# Minibinder variants against an Acidobacteriaceae MarR regulator

The target was a DNA-binding MarR family transcriptional regulator from Acidobacteriaceae.

Target sequence: MDESQRDQRYQQTRQALRAMKRILTHFRVLMDDELRPQGVTTAQMQVLFAVRNTPGSSGAQLARSCYITPQTTQALLKHLEEAGFIVRGKDPVNDRIVTARITPAGERLVQSVEKTVRGLQAGLWQGVTDSELTRFNALLERCLCNLDIADESAGGCR

Starting binder sequence: MSLFQELFGFALGGDDERSLRLFIAFAESEIAETKDPENRRFYRSLLERSQERLVEERERRRRQ

Structure prediction before any mutation:
Amino acid sequence: MDESQRDQRYQQTRQALRAMKRILTHFRVLMDDELRPQGVTTAQMQVLFAVRNTPGSSGAQLARSCYITPQTTQALLKHLEEAGFIVRGKDPVNDRIVTARITPAGERLVQSVEKTVRGLQAGLWQGVTDSELTRFNALLERCLCNLDIADESAGGCR
Amino acid sequence: MSLFQELFGFALGGDDERSLRLFIAFAESEIAETKDPENRRFYRSLLERSQERLVEERERRRRQ
């Protein structure tokens, strides 16, 4: 491979990295724009999804599932309750434990956010065939393996 | 897990040292780039928990 070919490969790989960063950053901007008119943050949505996934969870359980502190979790739960997206109650076995459950309004918000994410993904892959996507995923997996960050439980690198 | 959680949370399928360092880097990037104070607090909290777990994981490995 001559120097001109090495330079072109470098520019192509640089271009790929820049594109990946722009795509992911753009998704965050679009999601923030979708959430802002509804008066919720991405942080609140992370906790709301956790509540919906495990109804009746305590704040401690939600903090663990979201990988954040109990104090931050309580602040987010308070905002979600004030907005009407959850209700808090007491555990029926141990009434010292405060639990959270999603409301109909919270469920509608979760469904709206899920629809938005699916729409963003469908738009991103418009015009990309299943065969192309399969090959793209294989290339991505090779890159993850080269960086030693592939999912070890899958065992696909070695 | 919902696609929202996958795209806007950072889960790499493990709590080994490498995964925890990736969580920390993700959290640091989000703290630097987000403009929303509540989102920043969320990612600072994620950073704190990941750093605590990294210390614990390094101690566990040292004993083995």

All structures and binding outcomes here were computed rather than measured, and experiments might disagree with them.

## The loop before helix 2

The first candidate carried D16->L, at a binder loop residue with no steady target contact. The mutation was predicted to impair binding severely, and the starting binder remained the parent sequence. The model could not place the variant reliably, and the contacts did not explain the loss.

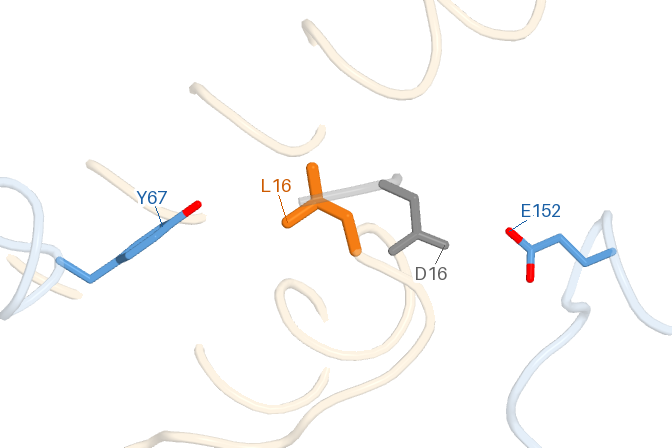
Binder mutation D16->L with target Y67 and E152, showing the old side chain in gray, the new one in orange and target residues in blue. Only one of the repeated predictions is pictured each time, with dashes for its possible hydrogen bonds; a bond that most other predictions lack is treated as absent in the text.

## Helix 3 and target Q44, I68 and T72

F42->M replaced a binder ring that rested against target A43, Q46 and I68. Computed binding went down sharply, so F42 stayed. No dependable bound structure emerged; a flexible methionine may have been a poor substitute for the broad, rigid ring.

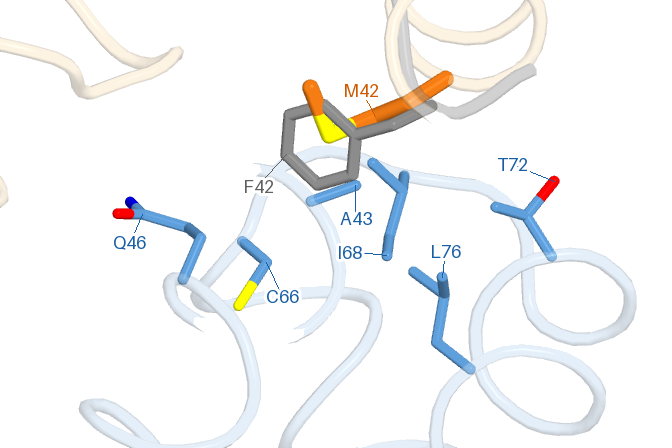
Binder F42->M among target residues including A43, Q46 and I68.

E38->L removed a binder glutamate that hydrogen-bonded to target T41, Q44 and H79 and touched L76. Predicted binding was essentially unchanged, and the parent sequence was kept. Leucine lay against target Q44, L76 and H79, while binder N39 gained hydrogen bonds to target T41 and T42. These contacts may have offset the lost bonds, which included one between binder Q5 and target N53.

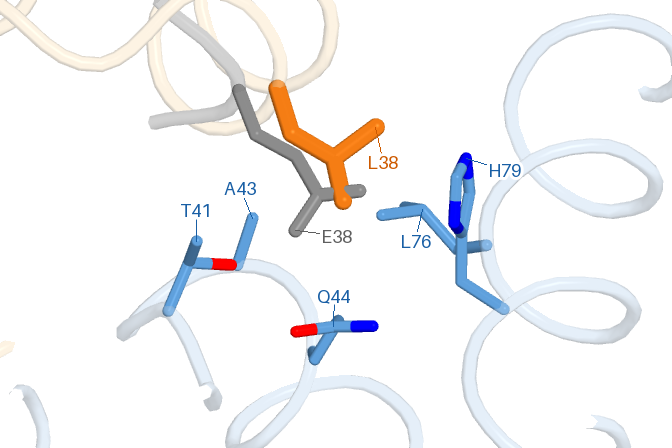
Binder E38->L with target T41, Q44, L76 and H79.

R41->S shortened a binder side chain that leaned on target T72. Expected affinity stayed about level, and serine was not adopted. It only grazed T72, suggesting that the arginine's contact had been worth little.

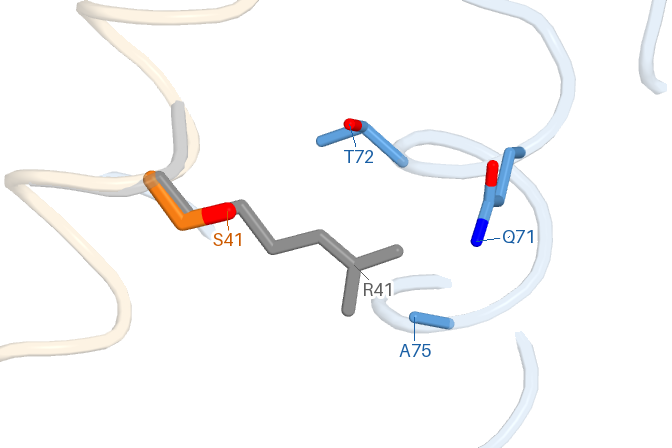
Binder R41->S with target Q71, T72 and A75.

R41->E reversed the charge of that same arginine beside target T72. This candidate was predicted to improve binding and became the parent sequence. The glutamate hydrogen-bonded to T72, and binder E48 and R53 settled against target T69 and Y67, respectively. A hydrogen-bond partner probably suited the threonine's hydroxyl better than simple contact did.

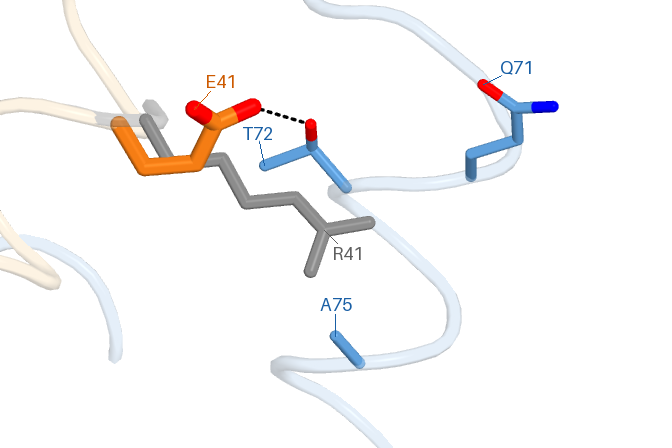
Binder R41->E with target Q71, T72 and A75.

The next candidate combined R18->Y in helix 2 with N39->V. Binder R18 had formed a salt bridge with target D148 and touched I149, while N39 had hydrogen-bonded to the backbone of target T42 and A43. The pair was expected to reduce affinity greatly, and neither was retained. Tyrosine kept only the I149 contact, and valine touched only target T41. Losing either the salt bridge or the backbone bonds could have been costly, but their effects were not separated.

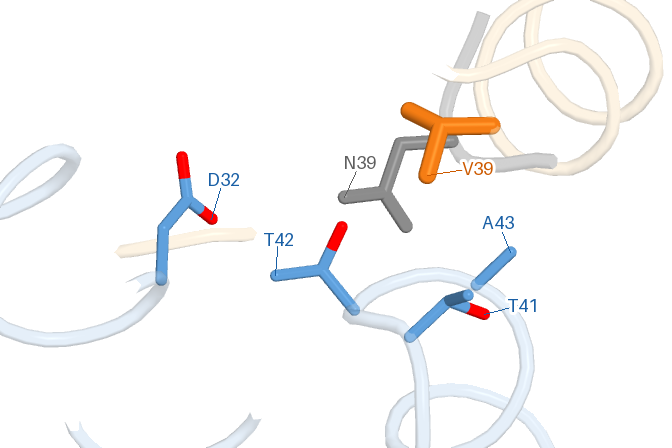
Binder N39->V with target D32, T41, T42 and A43.

E38->Y put a ring in place of the binder glutamate bonded to target T41, Q44 and H79. A large drop in computed binding followed, and E38 stayed. Tyrosine touched only T41, and binder N39 lost its bond to the target T42 backbone. The ring was perhaps too bulky to sit against target Q44 and L76, as both glutamate and leucine had.

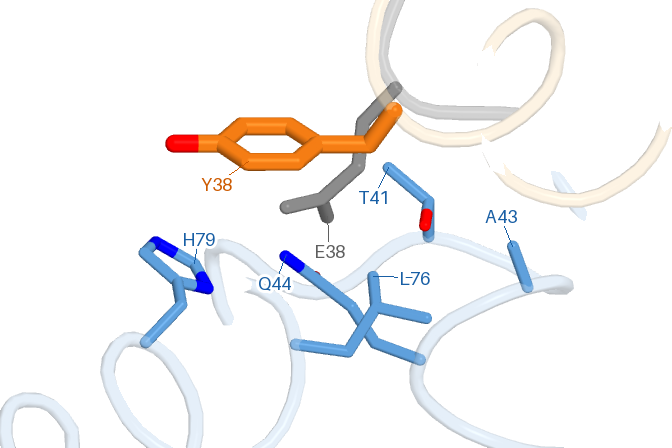
Binder E38->Y with target T41, Q44, L76 and H79.

E38->K exchanged the same glutamate, with its bonds to target T41, Q44 and H79, for a positive side chain. It was predicted to diminish binding heavily and was dropped. The complex was too uncertain for new contacts to be read. Lysine plausibly offered neither glutamate's hydrogen-bond acceptors nor leucine's compact, nonpolar shape.

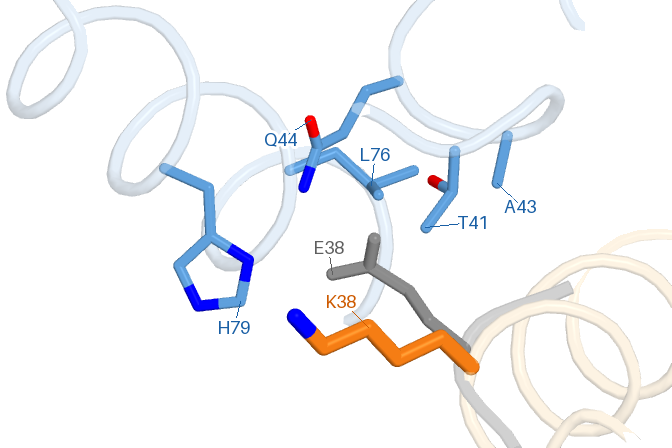
Binder E38->K, overlaid on the parent's pose, with target T41, Q44, L76 and H79.

## Around target Y67

F10->G and R49->V came together. In the binder, loop residue F10 had no steady target partner, while R49 in helix 3 lay against target Y67 and I68. Computed binding went up, and both mutations entered the parent sequence. Glycine made no lasting contact, whereas valine touched target Y67, I68 and T69. Binder D15 and R53 also gained hydrogen bonds to Y67. A compact, branched side chain may have fitted this target loop well, or glycine may have let the binder's own loop adjust; neither was tested alone.

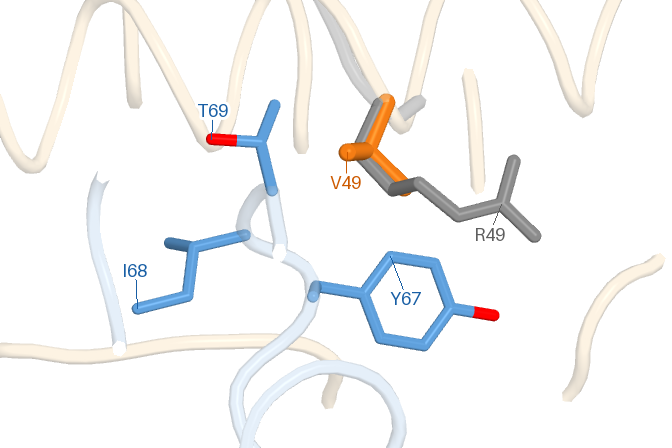
Binder R49->V with target Y67, I68 and T69.

In binder helix 2, F23->R replaced a phenylalanine that had no consistent contact with the target. The mutation was expected to enhance affinity and was carried forward. Arginine reached target Y67, as did binder L46, although D15 and R53 lost their bonds to it. Binder R18 gained a hydrogen bond to the target L147 backbone. The likely advantage was a long, flexible, positive side chain that could lie along the tyrosine ring.

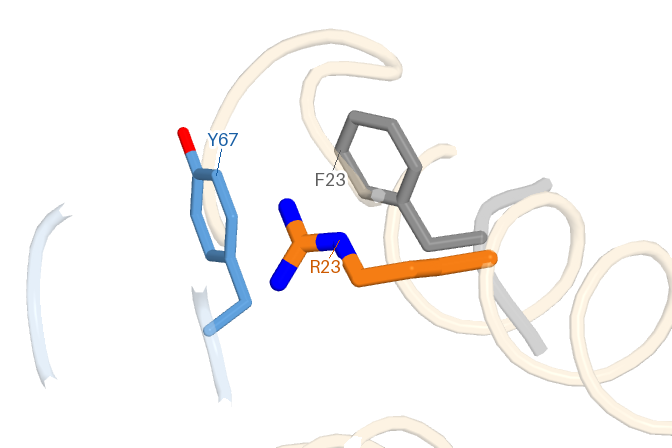
Binder F23->R with target Y67.

R23->W then swapped the arginine resting on target Y67 for a large aromatic group. This was predicted to impair binding, so the parent sequence kept R23. Like the original phenylalanine, tryptophan found no steady partner, suggesting that rigid rings here could not easily reach Y67.

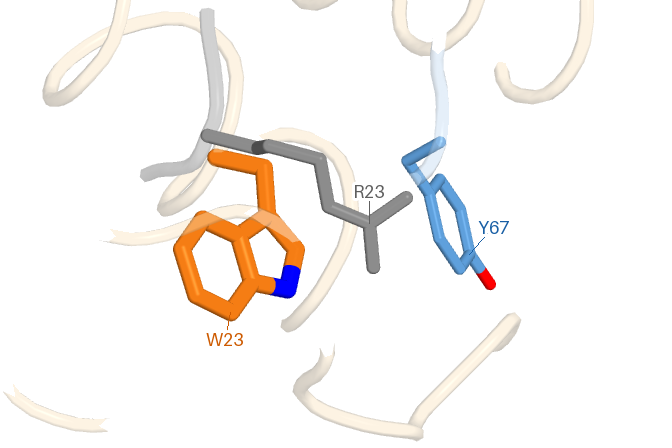
Binder R23->W with target Y67.

## Target N53 and T72

Another candidate paired Q5->H in helix 1 with E41->F. Binder Q5 had touched target F49 and hydrogen-bonded to N53, while E41 had bonded to target T72. Computed binding went down, and both mutations were discarded. Histidine still touched F49 and phenylalanine lay against T72, but neither hydrogen bond survived. Those losses were a plausible cause, though the blame could not be assigned to one position.

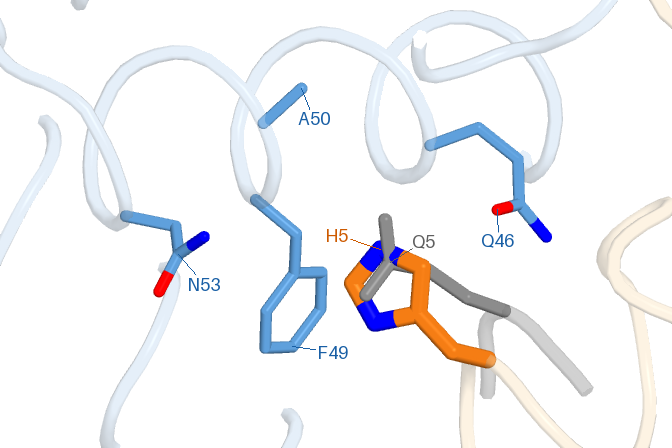
Binder Q5->H with target Q46, F49, A50 and N53.

E41->H changed only the binder glutamate bonded to target T72. Predicted affinity held roughly steady, and E41 remained. Histidine both touched T72 and hydrogen-bonded to it, suggesting that the bond mattered more than a negative charge.

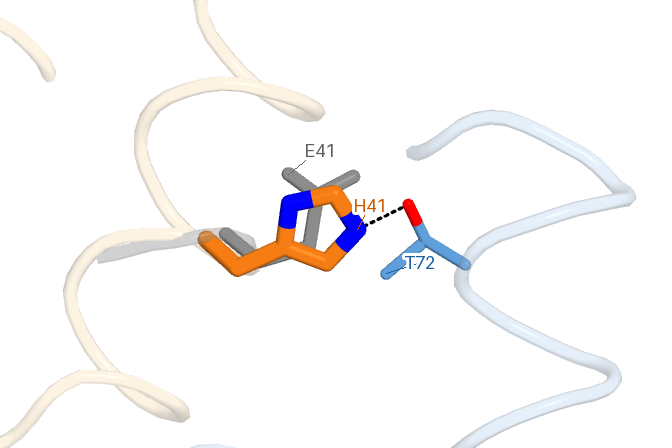
Binder E41->H with target T72.

## Helix 2 beside target R28 and Y67

E30->R reversed the charge of a binder residue that formed a salt bridge with target R28. Computed binding hardly moved, and the parent sequence stood. The arginine sat close to the like-charged R28 but formed a salt bridge with target D32, which probably compensated. Binder Y43 lost its hydrogen bond to R28.

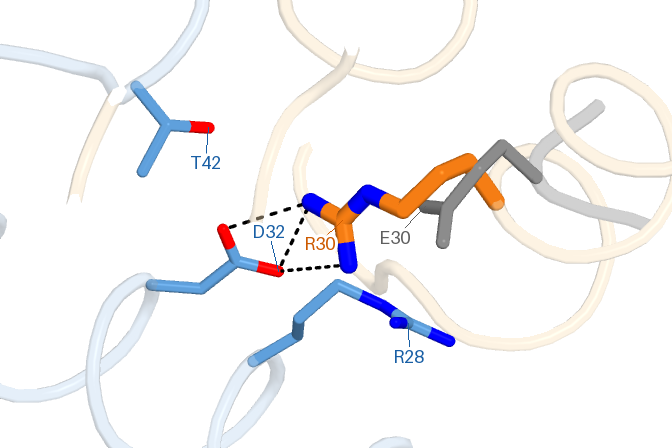
Binder E30->R with target R28, D32 and T42.

R23->K substituted lysine for the binder arginine lying against target Y67. No appreciable change in affinity was expected, and R23 was kept. Lysine preserved the contact, and binder D15 regained its bond to Y67. Either long, positive side chain seemed to serve.

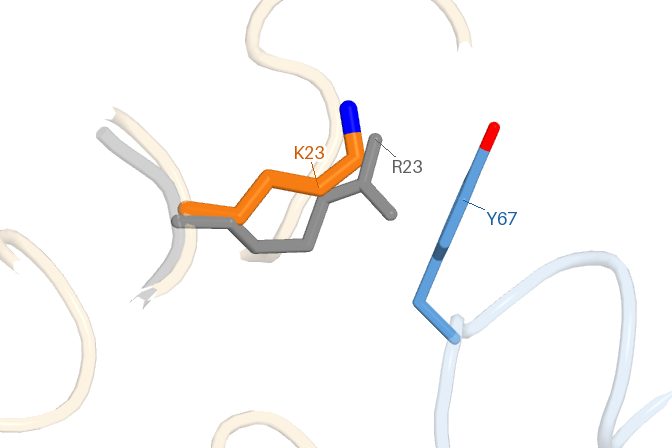
Binder R23->K with target Y67.

## Helix 3 against target A43 and Q46

F42->T put a small, branched residue in place of the binder ring contacting target A43, Q46 and I68. The mutation was predicted to diminish binding and was not kept. Threonine touched target A43, I68 and T72 but missed Q46, and binder E41 lost its bond to T72. Threonine probably filled the site less fully than the ring, though the contacts did not explain why methionine had cost more.

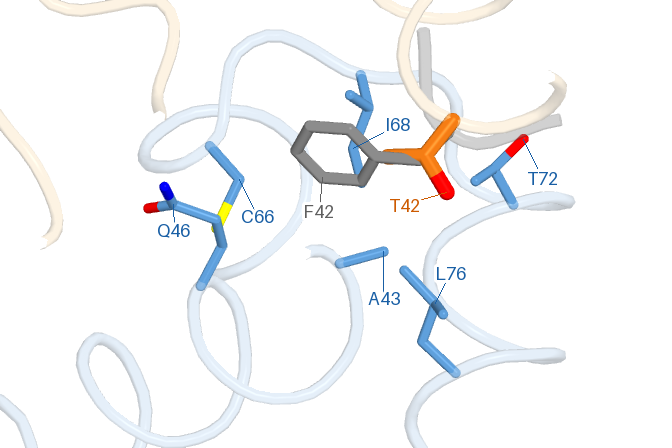
Binder F42->T with target A43, Q46, I68 and T72.

## The interface as a whole

The best design carried F10->G, F23->R, E41 from R41->E, and R49->V. Together these mutations were predicted to boost binding greatly over the start, and the interface was modelled with confidence.

Final binder sequence: MSLFQELFGGALGGDDERSLRLRIAFAESEIAETKDPENREFYRSLLEVSQERLVEERERRRRQ

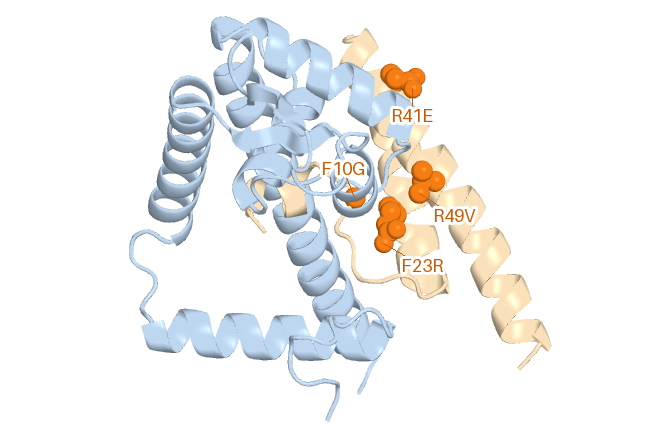
The final complex, with the target in pale blue, the binder in pale orange and side chains that differ from the start as orange spheres.

The predictions favored a binder with a hydrophobic face on helix 1. Binder F4 nestled among target residues including M31, L35, M45 and F49, flanked by binder L3, L7 and F8, although none of these positions was varied. In helix 2, they favored arginine or lysine over an aromatic residue at position 23, beside target Y67, while position 30 tolerated either glutamate or arginine.

In binder helix 3, the preferred residues were phenylalanine at 42, a hydrogen-bond partner for target T72 at 41, and glutamate or leucine at 38. Valine at 49 was supported only together with glycine at 10. The polar contacts of binder Q5, R18 and N39 looked worth preserving, on the evidence of paired mutations alone. The single mutations to avoid, by these predictions, were tyrosine or lysine at 38, methionine or threonine at 42, tryptophan at 23, and leucine at 16, where the lack of a target contact did not make the position safe to change.